Researcher: A helical glutamate, met by both antibody chains, marks this site on an RNase H type-1 domain-containing protein from Weissella.

The target sequence is: MIFKIYVDAATRGQNGPSSAGVLILTQQQQFQFKRSLPEMNNHLAEFKAMAFALECVANMAQADDTLMLNGDSKIVIDALSKGYAKHFMDELRHINTQLEPYANVIVNWIPEKQNHGAHQLAQQALPPL

The starting Fv is: VH: QVQLQQSGPRLVRPSQTLSLTCAISGDSVSNNNVAWSWIRQSPSRGLEWLGRTYYFSEWKNEYAVSVKSRITVNPDTSRNQFTLQLNSVTPEDTALYYCARSGLRVLMHMFKYWGQGTLVTVSS VL: QSALTQPASVSGSPGQSITISCTGTSSDIGGNDYVTWYQQHPDKAPKVLLYYVDERRSGVSSRFSGSKSGNTASLTISGLQAEDQADYHCSSPADNELLVFGGGTKLTVL

The predicted pose of the binder on its target:
């Protein structure tokens, strides 16, 4: 089975209350997840949102399924693609341990306008002013 | 499930070319998130990574320094396989040869999937 | 000769702990965190035990643990069992090679 996973984070400013939005598509169904996050740096929130997405899909996917990870965060997607994140190595290592059980993982950067569903979910979980 | 099935001759004469094939099932040789390697094992040198091929925008190869003048690793997309050619072999090339898949960017340098191995003897 | 140095053999009794070393240089073990350990039973391909120095592959027992100090990586097997009798290999990227391996260690369970 193929799981198309869309991930986004939201942070108020560069450092503040944060959230994660996750959209998971299968051949037959759509699953939506969102979570409030503590105050943090906006880039840290992006890594935490990816980790949250992998928590969500772990309840559904088997080791021989394919995960297609889609996000609009260049920092996270580049880190996964390069195997290196200068300031976020601990977060990257955690994500890689979540990915290790799966035989097939595809990582794609997508423009923000192609990530509308995950973006809306993240906005919905951001606390009000 | 990803499976790698090796084939090729088990005896090669000195100065000839060693040729092995690795057939892939459960994945595509064109998968742009993985790399396809040849690794050999001998009692005197243990495991040795020889080279890899992968697709990222175009087909690319990387070879170990010790064999780079003699080695070619080629994909075959029509048969969903990849090959090893090692030219001008000597008895020092006698080894158990494996094909293996690793991550290219995610979980790179980690070989989770291996072929069954082919013992190749180089002798007169 | 291998780029990384491992002891040729190690032995232990059931229930004991043993440690296998893998020593390189600042150009490989000392310069990165991509150390991988493989277990290989007779007539089988190697299987990943640990990656990133100390992370266990999914399904690997917590009896297997890893560490690194300077230019030496270590695999520790606690609560030794008969099925642990196998060959063990370490690997690391290096500055001038994509990947180098240790010479391998034969573990005997007595």
């Amino acid at each position: 089975m193929i799981f198309k996973i869309y991930v986004d984070a939201a942070t108020r400013g560069q450092n503040g209350p944060s959230s994660a939005g996750v959209l998971i598509l299968t051949q037959q169904q759509q699953f939506q997840f969102k979570r409030s996050l503590p105050e943090m740096n906006n880039h840290l929130a992006e890594f935490k949102a990816m980790a949250f997405a992998l928590e969500c899909v772990a309840n559904m996917a088997q080791a021989d399924d394919t995960l297609m990870l889609n996000g609009d965060s260049k920092i996270v997607i580049d880190a996964l693609s390069k195997g290196y994140a200068k300031h976020f190595m601990d977060e990257l290592r955690h994500i890689n341990t979540q990915l290790e059980p799966y035989a097939n993982v595809i990582v794609n950067w997508i423009p923000e306008k192609q990530n509308h569903g995950a973006h809306q979910l993240a906005q919905q979980a951001l606390p009000p002013l | 499930q990803v499976q790698l099935q090796q084939s090729g001759p088990r005896l090669v004469r000195p100065s000839q070319t060693l040729s092995l094939t690795c057939a892939i099932s459960g994945d595509s040789v064109s998968n742009n998130n993985v790399a396809w390697s040849w690794i050999r094992q001998s009692p005197s040198r243990g495991l040795e990574w020889l080279g890899r091929t992968y697709y990222f925008s175009e087909w690319k190869n990387e070879y170990a320094v010790s064999v780079k003048s003699r080695i070619t690793v080629n994909p075959d997309t029509s048969r969903n396989q990849f090959t090893l050619q090692l030219n001008s072999v000597t008895p020092e090339d006698t080894a158990l040869y494996y094909c293996a898949r690793s991550g290219l960017r995610v979980l790179m340098h980690m070989f989770k999937y291996w072929g069954q191995g082919t013992l190749v003897t180089v002798s007169s | 000769q291998s780029a990384l140095t491992q002891p040729a053999s190690v032995s232990g009794s059931p229930g004991q702990s043993i440690t296998i070393s893998c020593t390189g240089t600042s150009s490989d073990i000392g310069g990165n965190d991509y150390v991988t350990w493989y277990q290989q039973h007779p007539d089988k391909a190697p299987k990943v035990l640990l990656y990133y120095v100390d992370e266990r592959r999914s399904g690997v027992s917590s009896r297997f643990s890893g560490s690194k100090s300077g230019n030496t990586a270590s695999l520790t097997i606690s609560g030794l069992q008969a099925e642990d009798q196998a060959d063990y290999h370490c690997s690391s990227p290096a500055d001038n090679e994509l990947l180098v391996f240790g010479g391998g260690t034969k573990l005997t369970v007595l």

Modeller: Every structure and outcome here reflects how a prediction model sees the interface, and none is a laboratory measurement. Numbering is sequential along each chain. Binder residues carry VH or VL, and the rest are the target's.

Researcher: What does isoleucine in place of VH Val106 do? In CDR-H3, the valine only grazes the target's Leu80, Asn96, Leu99 and Val107.

Modeller: The design outperforms the start in silico, so the substitution is carried forward. Isoleucine packs against Leu99, probably because its extra carbon reaches that hydrophobic side chain. VH Asn33 also gains a hydrogen bond to the Val105 backbone, while VL Arg57 loses its packing with Glu100.

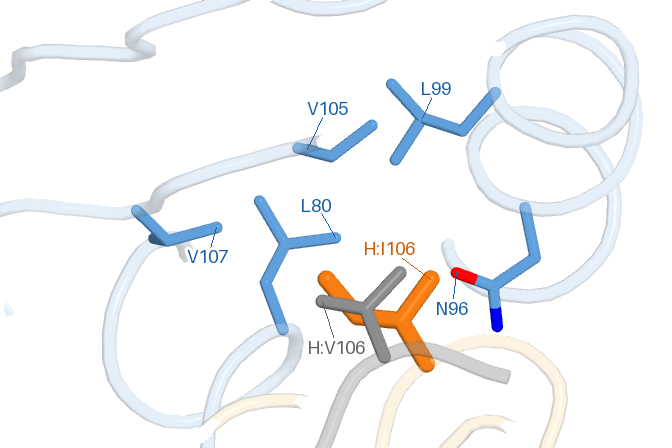
Isoleucine (orange) in place of VH Val106 (gray), with the target's Leu80, Asn96 and Leu99 in blue. Dashes in these pictures mark polar contacts in a single prediction; the text follows the consensus of the predictions, so the two can differ.

Researcher: And tryptophan in place of VL Ser58? This CDR-L2 serine lies against Pro101 and hydrogen-bonds to Glu100 through both backbone and side chain.

Modeller: It comes out about level with the best design so far, and serine stays. Tryptophan keeps the backbone bond and the Pro101 contact. Losing the hydroxyl's bond may be offset by VL Arg57 gaining a salt bridge to Glu100 and VL Glu55 settling against Arg93.

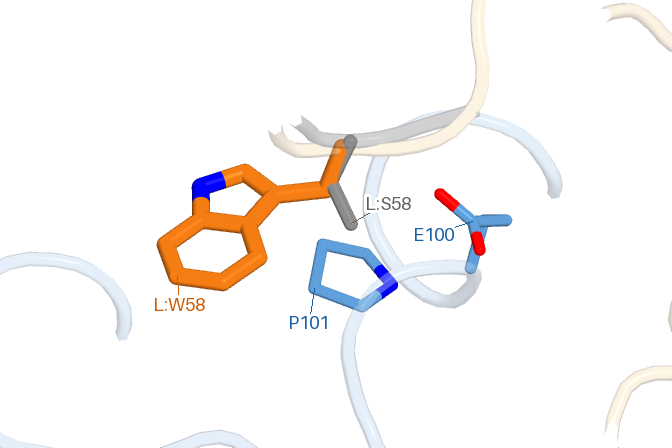
Tryptophan in place of VL Ser58, beside target Glu100 and Pro101.

Researcher: What about proline in place of VH Asn31, with isoleucine in place of both VL Tyr52 and VL Ser58? The asparagine skims Asn104, while the CDR-L2 tyrosine covers Arg93, Asn96 and Thr97, hydrogen-bonding to the first two.

Modeller: This design underperforms badly in silico and has no reliable pose. Losing the tyrosine's broad contact is a plausible cause, but the substitutions cannot be separated.

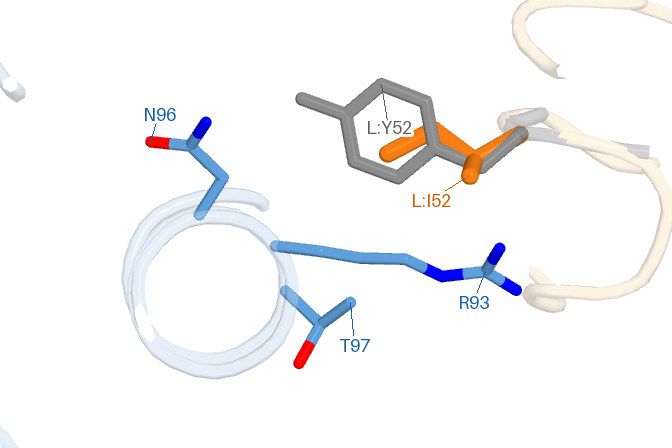
Isoleucine in place of VL Tyr52, overlaid on the earlier pose near target Arg93, Asn96 and Thr97.

Researcher: How does histidine in place of VL Tyr51 fare? That framework tyrosine rests on Thr97 and Glu100.

Modeller: In silico it underperforms by a wide margin. The Fv cannot be placed with confidence, perhaps because the smaller, more polar ring covers the helix poorly.

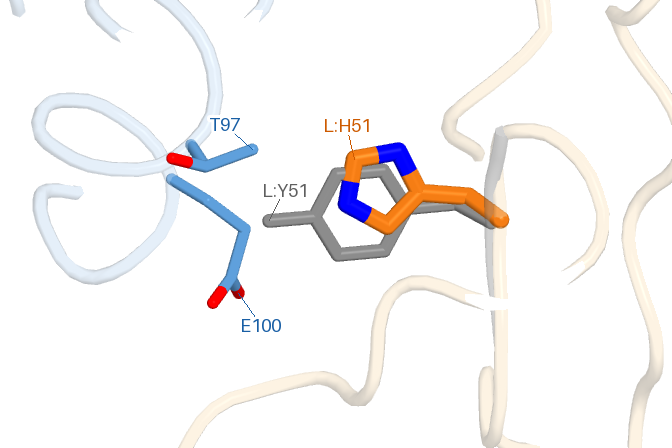
Histidine in place of VL Tyr51, set on the earlier pose beside target Thr97 and Glu100.

Researcher: And asparagine in place of VH Leu107, which leans on Asn96 and Glu100 from CDR-H3?

Modeller: It heavily underperforms in silico, leaving the pose uncertain. Even polar residues expose carbon atoms, and leucine likely covers them better than a short amide can.

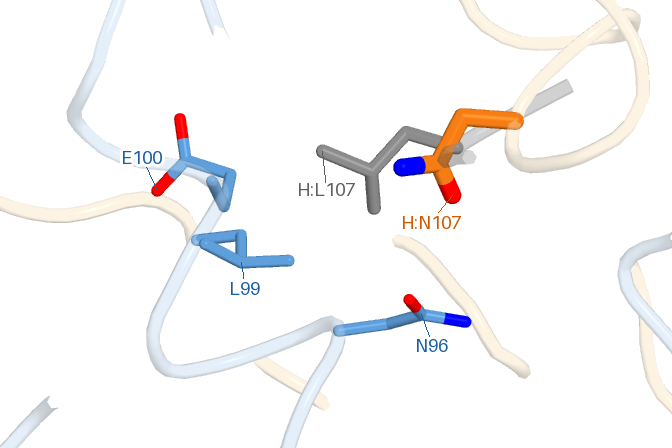
Asparagine in place of VH Leu107, on the earlier pose with target Asn96, Leu99 and Glu100.

Researcher: VL Arg57 in CDR-L2 now only brushes Glu100. What happens with tyrosine in its place?

Modeller: The design underperforms sharply in silico, with no dependable pose. So light a contact does not explain that, though a positive charge near the glutamate may matter.

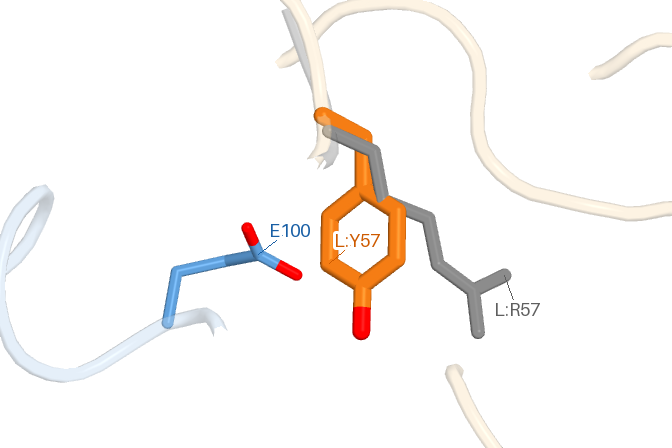
Tyrosine in place of VL Arg57, superimposed on the earlier pose near target Glu100.

Researcher: Take threonine in place of VH Gly26, glutamine in place of VH Arg101 and arginine in place of VH Ile106. The original residues respectively graze Asn104, bond to the Ala103 backbone and Asn104, and contact Leu99.

Modeller: Together they greatly underperform in silico, and the pose is unresolved. A charge facing hydrophobic Leu99 could be costly, but either other substitution may contribute.

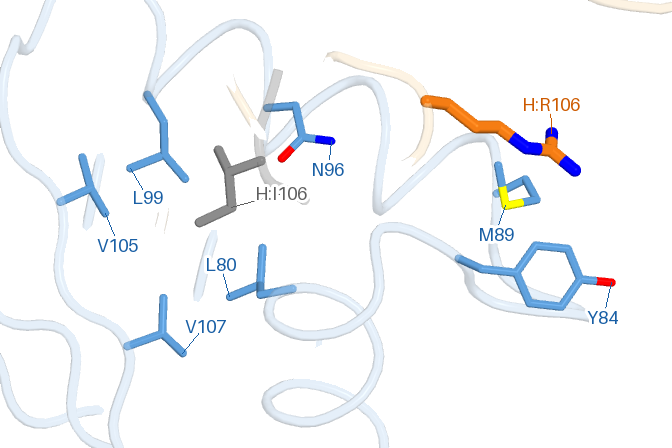
Arginine in place of VH Ile106, on the earlier pose among target Leu80, Leu99 and Val107.

Researcher: What of leucine in place of VH Phe111, a CDR-H3 residue with no lasting target contact?

Modeller: It outperforms the best design so far in silico and is kept. Leucine makes no persistent contact either, and the VH Asn33 bond to Val105 disappears, so contacts do not explain the gain. A smaller side chain might help the loop settle.

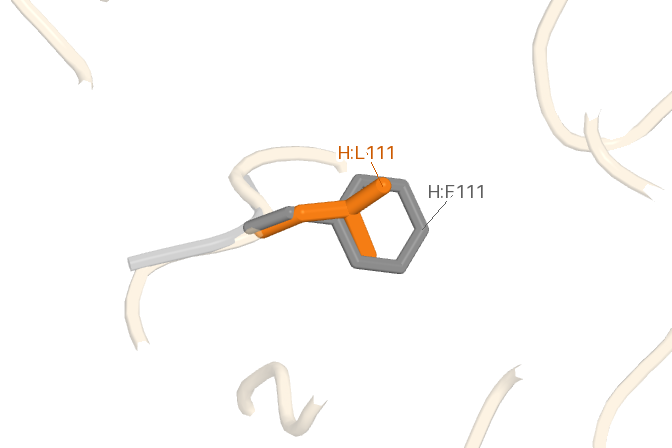
Leucine in place of VH Phe111, with no target residue near enough to draw.

Researcher: And glutamine in place of VH Arg101 alone? Here the CDR-H3 arginine hydrogen-bonds to the Ala103 backbone.

Modeller: That design underperforms severely in silico, and no trustworthy pose emerges. Glutamine is shorter and neutral, so it may fail to hold the backbone carbonyl.

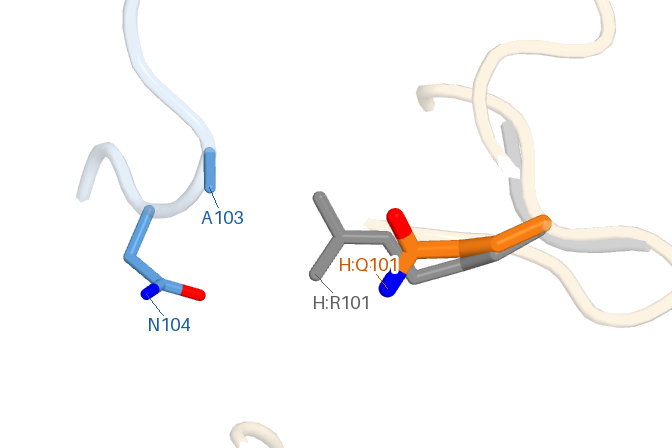
Glutamine in place of VH Arg101, overlaid on the earlier pose by target Ala103 and Asn104.

Researcher: Consider aspartate in place of VL Tyr34, alanine in place of VL Tyr51 and histidine in place of VL Tyr52. The first tyrosine skims Met89, and the others line the helix from Arg93 to Glu100.

Modeller: In silico, the combination underperforms by a long way, without a credible pose. Removing so much aromatic surface probably undermines packing along the helix.

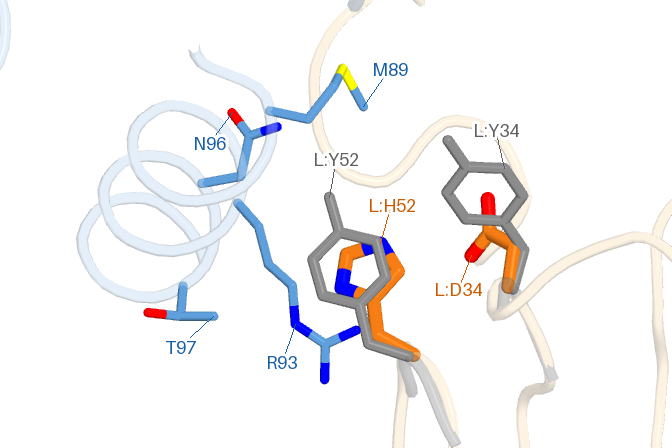
Histidine in place of VL Tyr52 and aspartate in place of VL Tyr34, on the earlier pose near target Met89, Arg93 and Asn96.

Researcher: How about lysine in place of VH Arg101, proline in place of VH Tyr113 and aspartate in place of VL Tyr34? Both original VH residues contact Ala103, while the VL tyrosine brushes Met89.

Modeller: This markedly underperforms in silico. Lysine preserves the bond to the Ala103 backbone, but neither proline nor aspartate stays in touch with the target. Lost packing on Ala103, or proline constraining the loop, may be part of the cost.

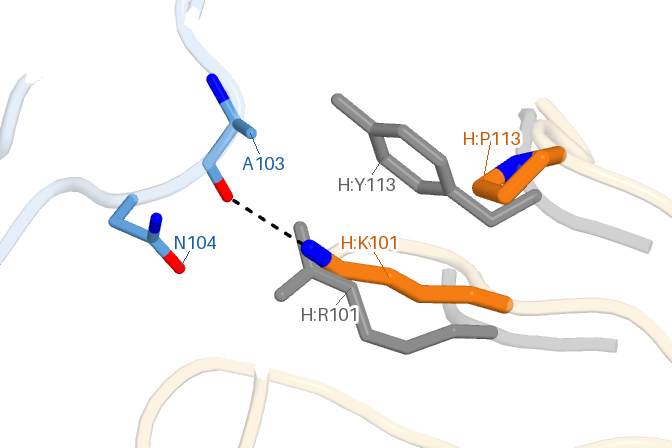
Lysine in place of VH Arg101 and proline in place of VH Tyr113, with target Ala103 and Asn104.

Researcher: And proline in place of VH Leu107, the leucine against Asn96 and Glu100?

Modeller: It strongly underperforms in silico, and its placement is uncertain. Like asparagine, proline presumably lacks leucine's nonpolar reach, and it may also distort CDR-H3.

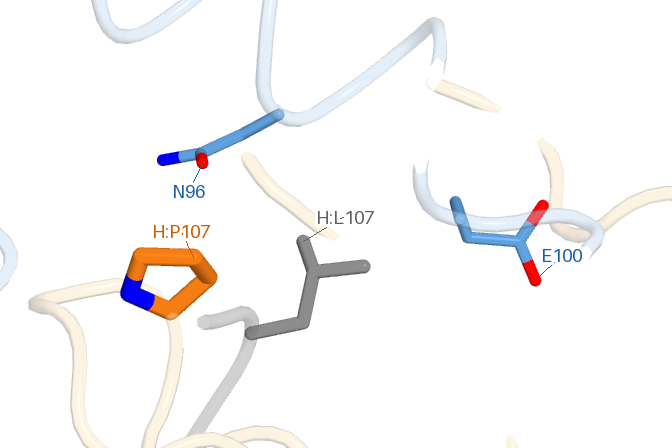
Proline in place of VH Leu107, near target Asn96 and Glu100.

Researcher: What comes of alanine in place of VH Asp27, aspartate in place of VH Phe56 and tyrosine in place of VH Arg105? VH Asp27 grazes Asn104, the phenylalanine has no stable contact, and the arginine rests on Ser81 and Lys82.

Modeller: The design outperforms in silico, and all three substitutions carry forward. Tyrosine lies on the same two residues, alanine still grazes Asn104, and the new aspartate finds no steady partner. VH Asn33 regains its bond to Val105. A neutral ring may suit the positive Lys82 better than arginine does, though its share is not isolated.

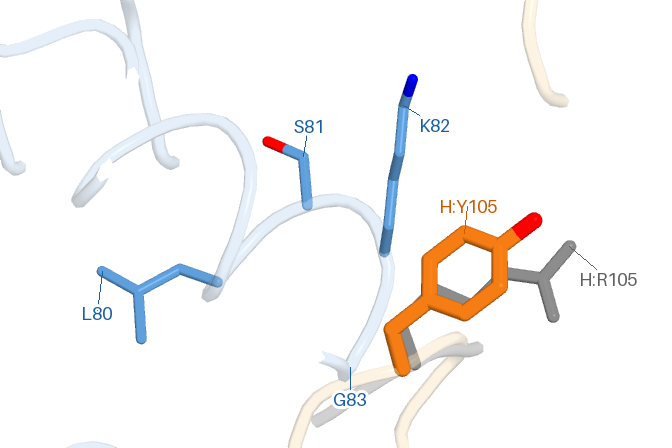
Tyrosine in place of VH Arg105, beside target Ser81 and Lys82.

Researcher: What does glutamine in place of VL Tyr52 do, where the tyrosine spans Arg93, Asn96 and Thr97?

Modeller: Against the best design so far, it underperforms badly in silico. Glutamine retains both hydrogen bonds and the Arg93 contact, but no longer packs with Asn96 or Thr97. That suggests the ring's surface matters beyond its hydrogen bonding.

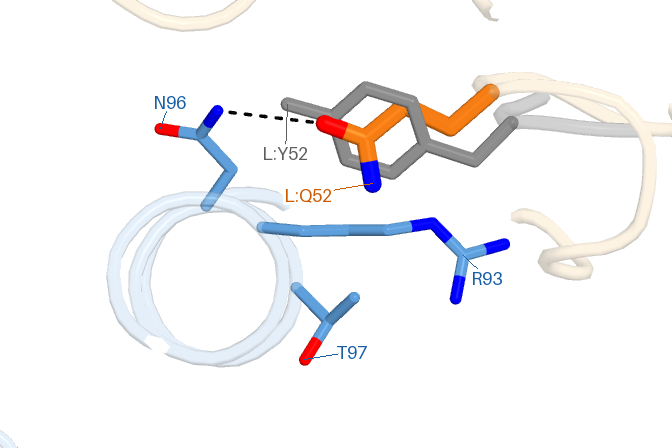
Glutamine in place of VL Tyr52, with target Arg93, Asn96 and Thr97.

Researcher: And serine in place of VH Ala27, asparagine in place of VH Leu107 and arginine in place of VL Tyr52? The alanine skims Asn104, while the leucine and tyrosine meet at Asn96.

Modeller: By a large margin, it underperforms in silico. Serine still skims Asn104, asparagine bonds to the Asn96 backbone, arginine to Thr97 and the Arg93 backbone, and VH Gly26 to Asn104. Yet the leucine and tyrosine packing is gone, and VL Tyr51 and VL Glu55 leave Thr97. New hydrogen bonds apparently cannot replace that coverage.

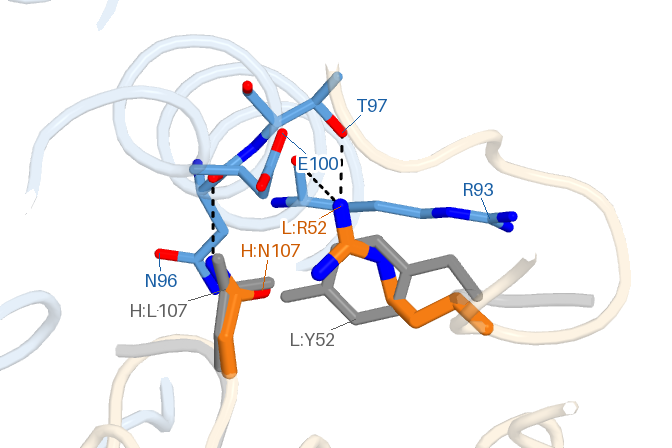
Arginine in place of VL Tyr52 and asparagine in place of VH Leu107, along target Arg93, Asn96, Thr97 and Glu100.

Researcher: What about valine in place of VH Ile106, which sits against Leu99?

Modeller: The reversion underperforms in silico, so isoleucine stays. Valine contacts Leu80 and Asn96 instead, and VL Tyr52 loses its backbone bond to Arg93. Reaching Leu99 again seems to be the advantage.

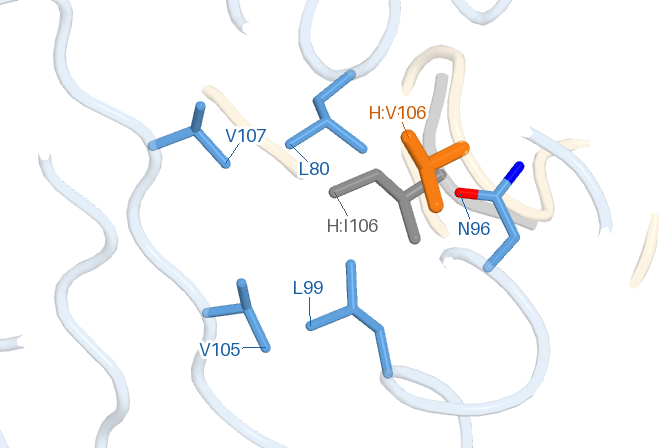
Valine in place of VH Ile106, among target Leu80, Asn96 and Leu99.

Researcher: Take arginine in place of VH Tyr105, glycine in place of VL Asn32 and phenylalanine in place of VL Tyr34. The VH tyrosine covers Ser81 and Lys82, the asparagine has no regular partner, and the VL tyrosine brushes Met89.

Modeller: This design underperforms in silico. Arginine keeps the packing and adds a bond to the Ser81 backbone, while neither CDR-L1 replacement makes lasting contact. Repulsion from Lys82 or a more flexible CDR-L1 could be responsible.

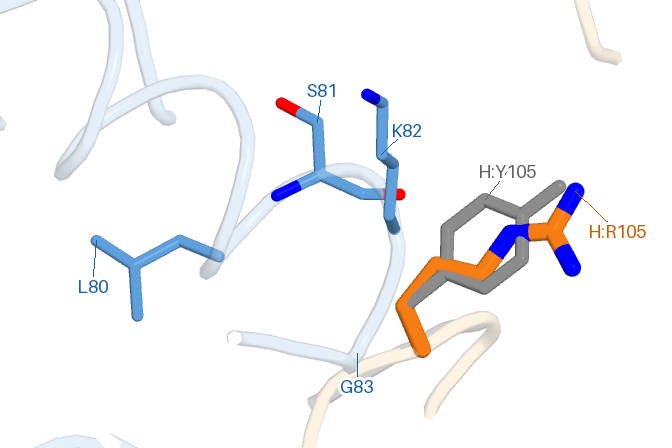
Arginine in place of VH Tyr105, next to target Ser81 and Lys82.

Researcher: Which design is best overall?

Modeller: The one carrying VH Ala27, VH Asp56, VH Tyr105, VH Ile106 and VH Leu111, with VL unchanged. It far outperforms the start in silico, and its interface is confidently predicted.

Its sequence is: VH: QVQLQQSGPRLVRPSQTLSLTCAISGASVSNNNVAWSWIRQSPSRGLEWLGRTYYDSEWKNEYAVSVKSRITVNPDTSRNQFTLQLNSVTPEDTALYYCARSGLYILMHMLKYWGQGTLVTVSS VL: QSALTQPASVSGSPGQSITISCTGTSSDIGGNDYVTWYQQHPDKAPKVLLYYVDERRSGVSSRFSGSKSGNTASLTISGLQAEDQADYHCSSPADNELLVFGGGTKLTVL

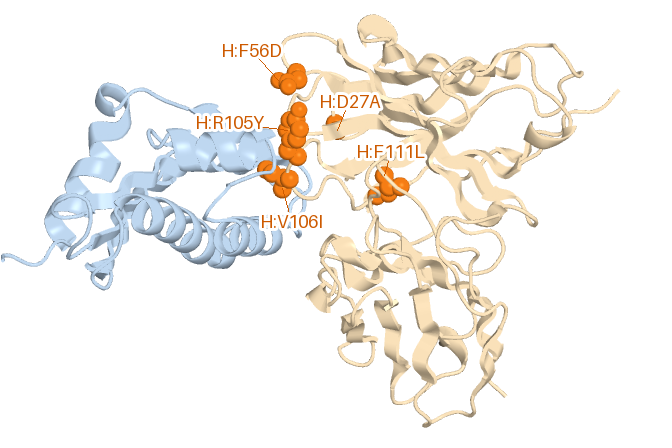
The whole final complex, with the target pale blue, the binder pale orange and side chains that differ from the start as orange spheres.

Researcher: So what does this target want from a binder?

Modeller: The predictions favor broad packing on the helix from Arg93 to Glu100, supplied by aromatic VL Tyr51 and VL Tyr52 and aliphatic VH Leu107. Complementary charges flank them: VL Asp54 and VL Glu55 pair with Arg93, and VH Lys112 with Glu100, with VL Arg57 best retained nearby. They also favor isoleucine at VH 106 to reach Leu99, and arginine at VH 101 for the Ala103 backbone. Leucine at VH 111 appears to help indirectly, while tyrosine at VH 105 has support only in combination. VL 58 tolerates tryptophan without gain. The predictions argue against proline at VH 107 and, above all, against trading the side chains that cover the helix for more polar ones, even when those add hydrogen bonds.